# Editing a minibinder against a putative thioesterase

Target, a putative thioesterase from Acaryochloridaceae (possibly a single domain): MPQFFMNASPQGSSPWFEYPVWVQPCHTDYAGVVWHGSYLEWMEAARIAAFRSVGLEYSALVQLGCDLPVIDLSLRYQKAIRMGNEVIVKTRISKLDKVRLFWDQDIFCINTEKPCVLGRVTLVPVNSENGRILRTPPQALQDAIHQLIS

Starting binder, 63 residues: MRDLIELAFDAHDEEFRRLMREADNDPDLEVTVHVRYRRNPDGDDDTVTIEMTIEATRNRRAS

The binder's first strand pairs with the target strand running from Ile71 to Tyr77. Its first helix lies across the target's Trp35, His36 and Tyr77, and forms salt bridges with target Asp29 and Glu44. All structures and binding effects here are computed predictions, not experimental findings.

## Step 1: Asp44Gly

Problem: What does Asp44Gly do in a binder loop?

Solution: Predicted affinity is about unchanged, so the starting design remains the running best. Aspartate only grazes target Arg132, and glycine makes no lasting contact, suggesting there is little to lose.

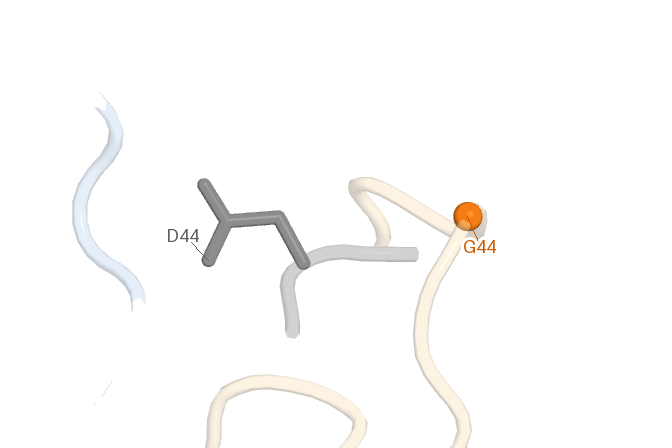
Asp44Gly, with the old binder overlaid on the new pose (old side chain gray, new orange); no target residue, otherwise blue, is near enough to draw. In every panel, a dashed line is a polar contact in that particular model; the text goes by what most predictions agree on, which may be fewer bonds.

## Step 2: Glu30Thr + Asp44Pro

Problem: How does Glu30Thr + Asp44Pro, in strand and loop, fare?

Solution: Predicted binding is similar, and neither edit stays. Thr30 rests against target Arg76, giving up glutamate's salt bridge there and its hydrogen bond to target Gln78. Pro44 finds no steady partner.

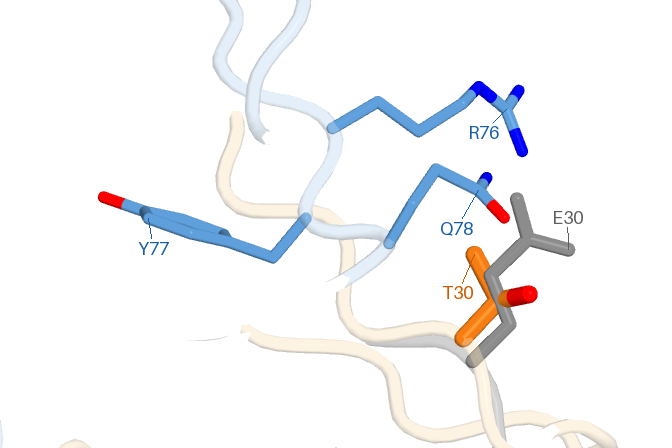
Glu30Thr beside target Arg76, Tyr77 and Gln78.

## Step 3: Arg36Phe + Tyr37Val

Problem: What follows from Arg36Phe + Tyr37Val on the binder's strand?

Solution: Expected affinity hardly moves, so the running best stands. Phe36 meets target Asp72 more fully than arginine does. Val37 preserves tyrosine's backbone hydrogen bond and packing with target Ile71.

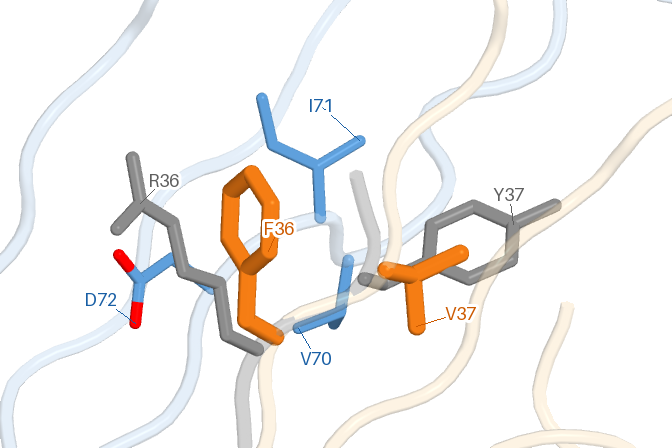
Arg36Phe + Tyr37Val near target Val70, Ile71 and Asp72.

## Step 4: Pro41Trp + Asp44Thr

Problem: How do the loop edits Pro41Trp + Asp44Thr compare?

Solution: Modelled binding stays level, and both are dropped. Unlike proline, Trp41 reaches target Ile71 and Ile133, while Thr44 stays free. However, the pose shifts and backbone bonds to target Leu73, Leu75 and Tyr77 disappear, perhaps cancelling the gain.

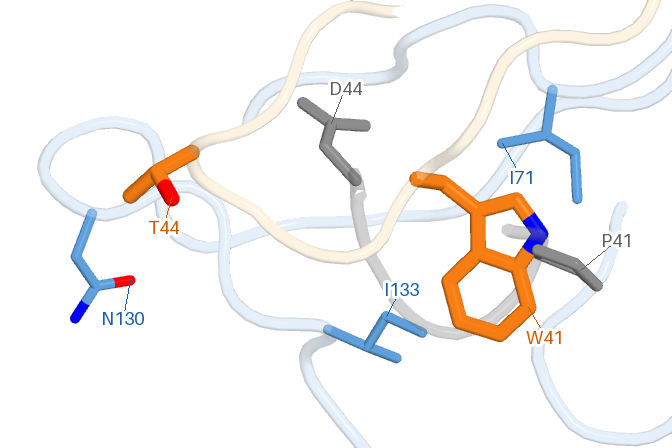
Pro41Trp + Asp44Thr near target Ile71, Asn130 and Ile133, with the old binder overlaid on the new pose.

## Step 5: Arg17Gln + Ala23Gln

Problem: What happens with Arg17Gln + Ala23Gln in the binder's helix?

Solution: Predicted affinity increases, making this the running best. Gln17 trades a salt bridge with target Asp29 for hydrogen bonds to that residue and the target backbone at Val33, Val34 and His36. Gln23 reaches where alanine does not, bonding to target Tyr77's backbone and lying along Gln78 and Lys79. Amides suit exposed backbone because they both donate and accept hydrogen bonds, though neither edit can be credited alone.

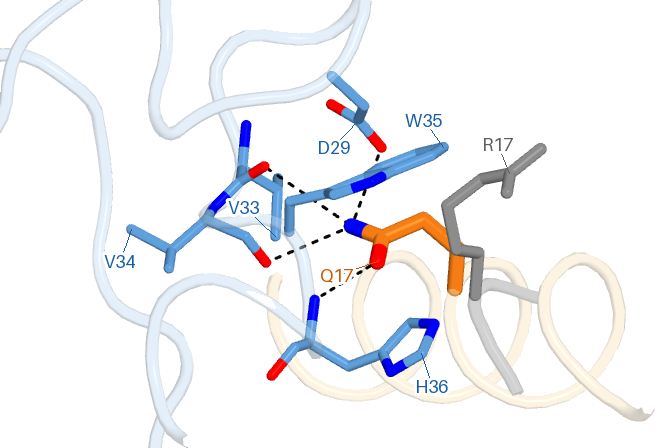
Arg17Gln among target Asp29 and Val33 through His36.

## Step 6: Met20Phe + Val31Ile

Problem: What does Met20Phe + Val31Ile, in helix and strand, bring?

Solution: Predicted binding is much stronger, and both edits carry forward. Methionine contacts target Tyr77, whereas Phe20 also reaches His36 and Tyr39. Ile31 retains valine's backbone bond and packing with Tyr77. A ring nestled among aromatic residues plausibly helps, although the larger isoleucine may contribute.

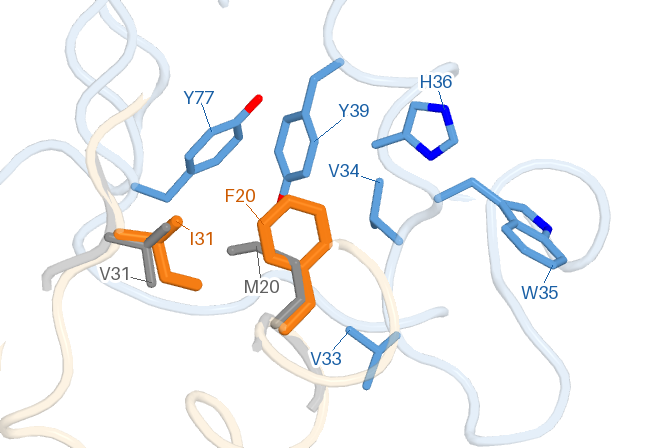
Met20Phe + Val31Ile with target residues including His36, Tyr39 and Tyr77.

## Step 7: Asp13Ser + Ile31Thr

Problem: How does Asp13Ser + Ile31Thr, also in helix and strand, turn out?

Solution: The modelled interface deteriorates sharply, and the pair is discarded. Ser13 loses aspartate's hydrogen bond to target His36 and its contact with Trp35. Polar Thr31 keeps the backbone bond to target Tyr77 but no longer packs against it. Either loss could matter.

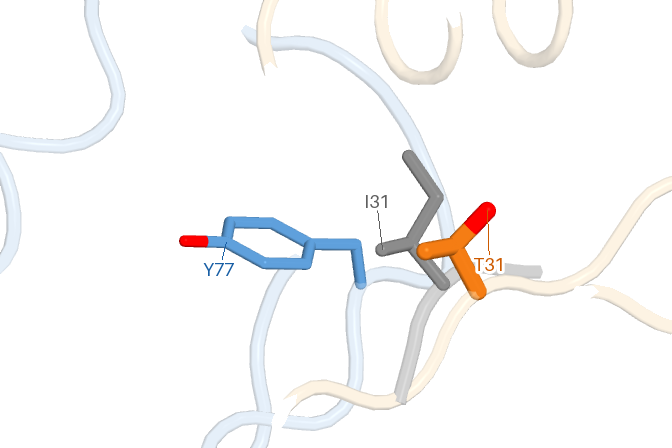
Ile31Thr beside target Tyr77.

## Step 8: Asp13Gln + Phe20Thr

Problem: What about Asp13Gln + Phe20Thr, both in the helix?

Solution: This is expected to be a much weaker binder and is set aside. Gln13 touches target Trp35 but lets go of His36. Thr20 contacts target Val33 and Ala80 instead of His36, Tyr39 and Tyr77, probably leaving that aromatic cluster underfilled.

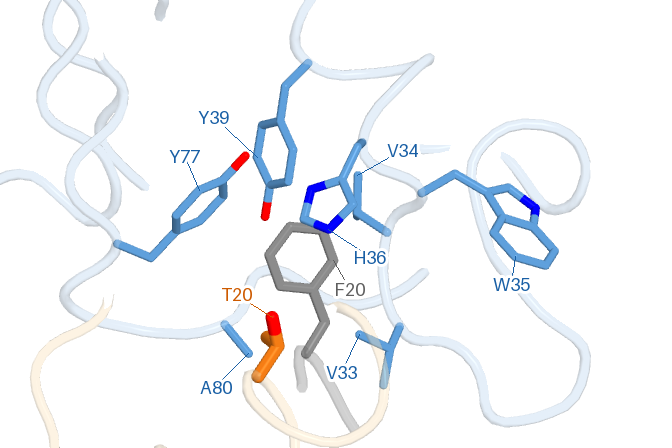
Phe20Thr with target residues including Val33, His36, Tyr39, Tyr77 and Ala80.

## Step 9: Phe20Leu + Glu30Arg

Problem: Where does Phe20Leu + Glu30Arg, in helix and strand, lead?

Solution: Predicted affinity decreases, so neither edit is kept. Leu20 still meets target His36 and Tyr77 but misses Tyr39. Arg30 hydrogen-bonds to target Gln78, while the charge reversal removes the salt bridge with Arg76. Both edits may share the cost.

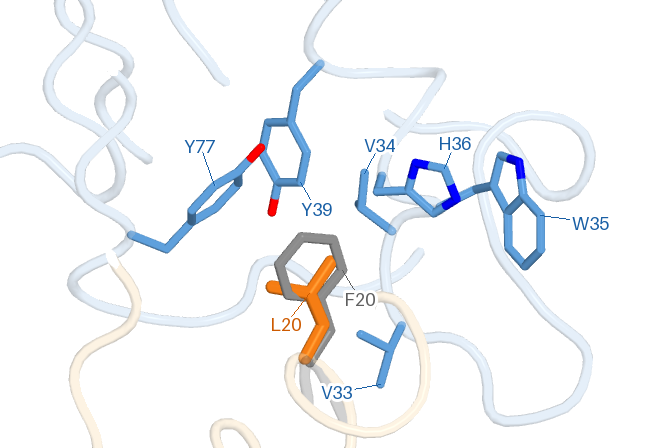
Phe20Leu with target residues including His36, Tyr39 and Tyr77.

## Step 10: Gln23Tyr + Thr32Gln

Problem: What does Gln23Tyr + Thr32Gln do in helix and strand?

Solution: The pair is predicted to weaken binding greatly and is dropped. Tyr23 has no stable contact, forfeiting glutamine's bonds to the target backbone at Tyr77 and Ala80. Gln32 turns a glancing contact with target Arg76 into a hydrogen bond, apparently without compensating.

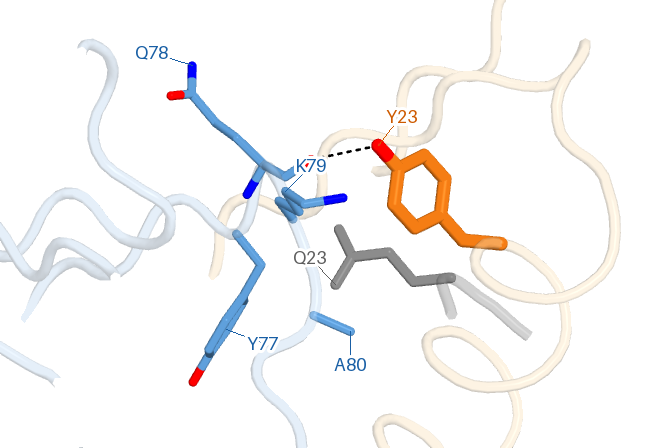
Gln23Tyr beside target Tyr77 through Ala80.

## Step 11: Glu6Arg

Problem: What comes of reversing a helix charge with Glu6Arg?

Solution: Predicted binding is comparable, so the running best keeps glutamate. Arginine adds a salt bridge with target Glu41 where glutamate has no steady partner. Such bridges often yield little because water competes for both charges.

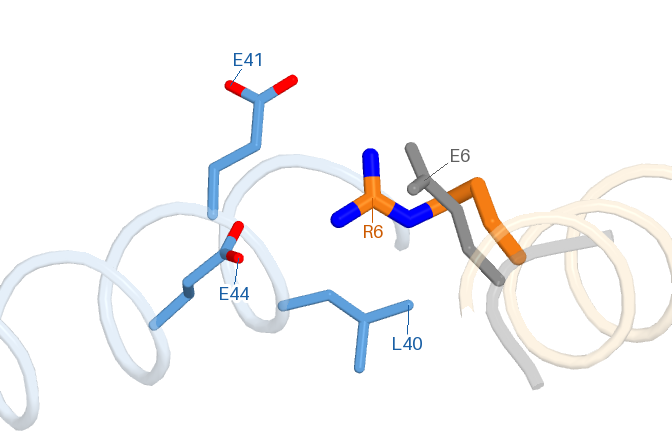
Glu6Arg near target Leu40, Glu41 and Glu44.

## Step 12: Gln17Thr + His34Gln

Problem: How does Gln17Thr + His34Gln, in helix and strand, perform?

Solution: Predicted affinity decreases steeply, and both are discarded. The shorter Thr17 loses hydrogen bonds to target Asp29 and the backbone of Val34 and His36. Binder Gln34 keeps the bond to target Asp72 but leaves Ser74. Threonine's poor fit in helices may add to these losses.

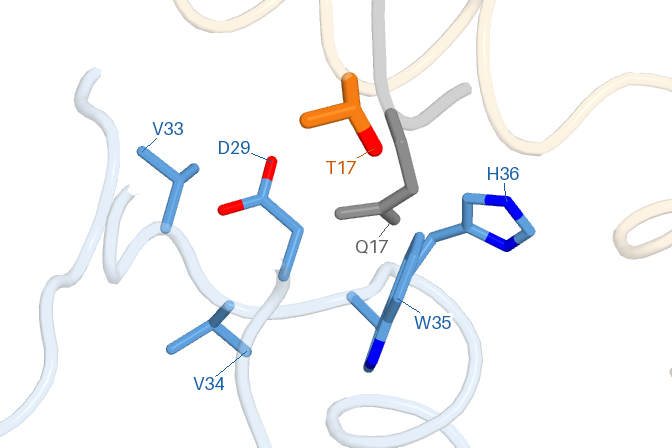
Gln17Thr among target Asp29 and Val33 through His36.

## Step 13: Asp13Glu

Problem: What if Asp13Glu lengthens an acid on the helix?

Solution: Expected binding is much the same, and aspartate stays. Glu13 still leans on target Trp35 and His36, without the hydrogen bond to His36. Binder Gln17 loses its hydrogen bonds too, suggesting these bonds are dispensable here.

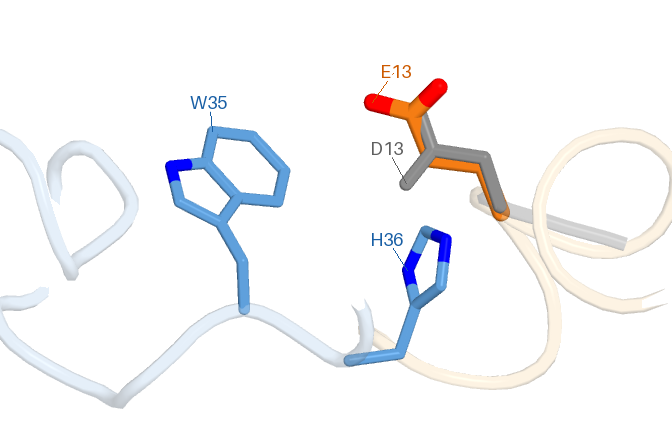
Asp13Glu beside target Trp35 and His36.

## Step 14: Tyr37Leu

Problem: What does the strand edit Tyr37Leu do?

Solution: The modelled interface improves, giving a new running best. Leucine keeps tyrosine's backbone bond and packing with target Ile71. Elsewhere, binder Phe20 gains target Trp35 while Gln17 loses contacts. Valine makes the same Ile71 contacts in step 3 without a gain, so contacts do not readily explain this result.

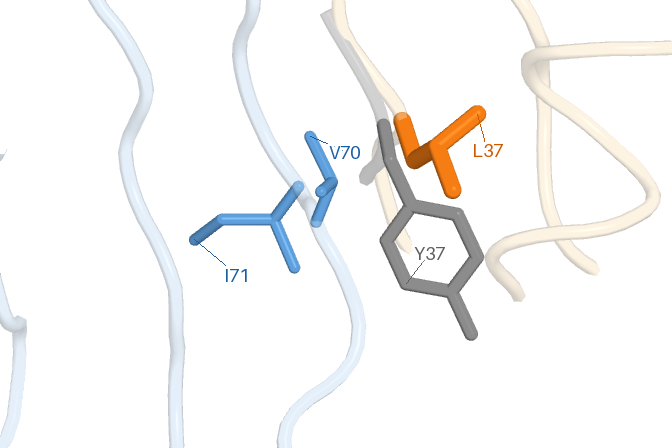
Tyr37Leu beside target Val70 and Ile71.

## Step 15: Asp13Ala + Arg39Lys

Problem: What results from Asp13Ala + Arg39Lys, in helix and strand?

Solution: Predicted affinity holds roughly steady, and neither edit is adopted. Ala13 loses the hydrogen bond to target His36, and Lys39 loses arginine's bond to target Gly131's backbone. This tolerance hints that steps 7 and 8 suffer mainly from their threonines.

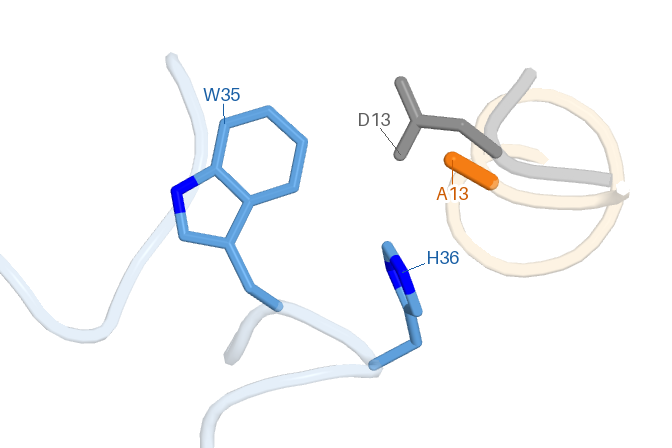
Asp13Ala beside target Trp35 and His36.

## Step 16: Gln23Val

Problem: How does Gln23Val fare in the helix?

Solution: Predicted binding is far weaker, so glutamine stays. Valine still touches target Lys79, but its side chain cannot hydrogen-bond to the backbone of Tyr77 and Ala80. Binder Phe20 also loses target Trp35 and Tyr39. This lone edit suggests that Gln23 anchors the helix.

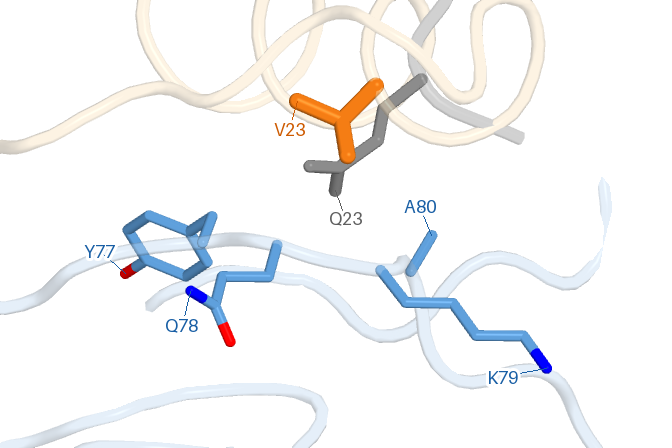
Gln23Val beside target Tyr77 through Ala80.

## What this target wants

The overall best carries Arg17Gln + Met20Phe + Ala23Gln + Val31Ile + Tyr37Leu and is expected to be a much stronger binder than the start.

Final sequence: MRDLIELAFDAHDEEFQRLFREQDNDPDLEITVHVRLRRNPDGDDDTVTIEMTIEATRNRRAS

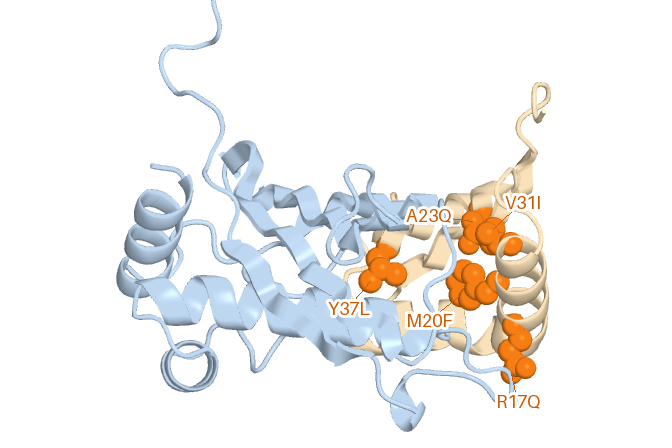
The final complex, with the target pale blue, the binder pale orange and changed side chains as orange spheres.

The predictions favor a binder strand whose positions 31, 33, 35 and 37 pair with the backbone of target Tyr77, Leu75, Leu73 and Ile71, with nonpolar isoleucine at 31 and leucine at 37. On the helix, they favor phenylalanine at 20 for the target's aromatic cluster and glutamine at 23 for its exposed backbone. Glutamine at 17 is less certain, since it is never edited alone and its bonds fade in the final design. Binder Phe9 and Phe16 add packing, and Arg2 and Arg21 add salt bridges, though all go untested.

The predictions argue against valine at binder position 23 and, from paired edits, against tyrosine there, smaller residues at 20 and threonine at 17 or 31. The loop edits and the extra salt bridge from position 6 bring no clear predicted gain.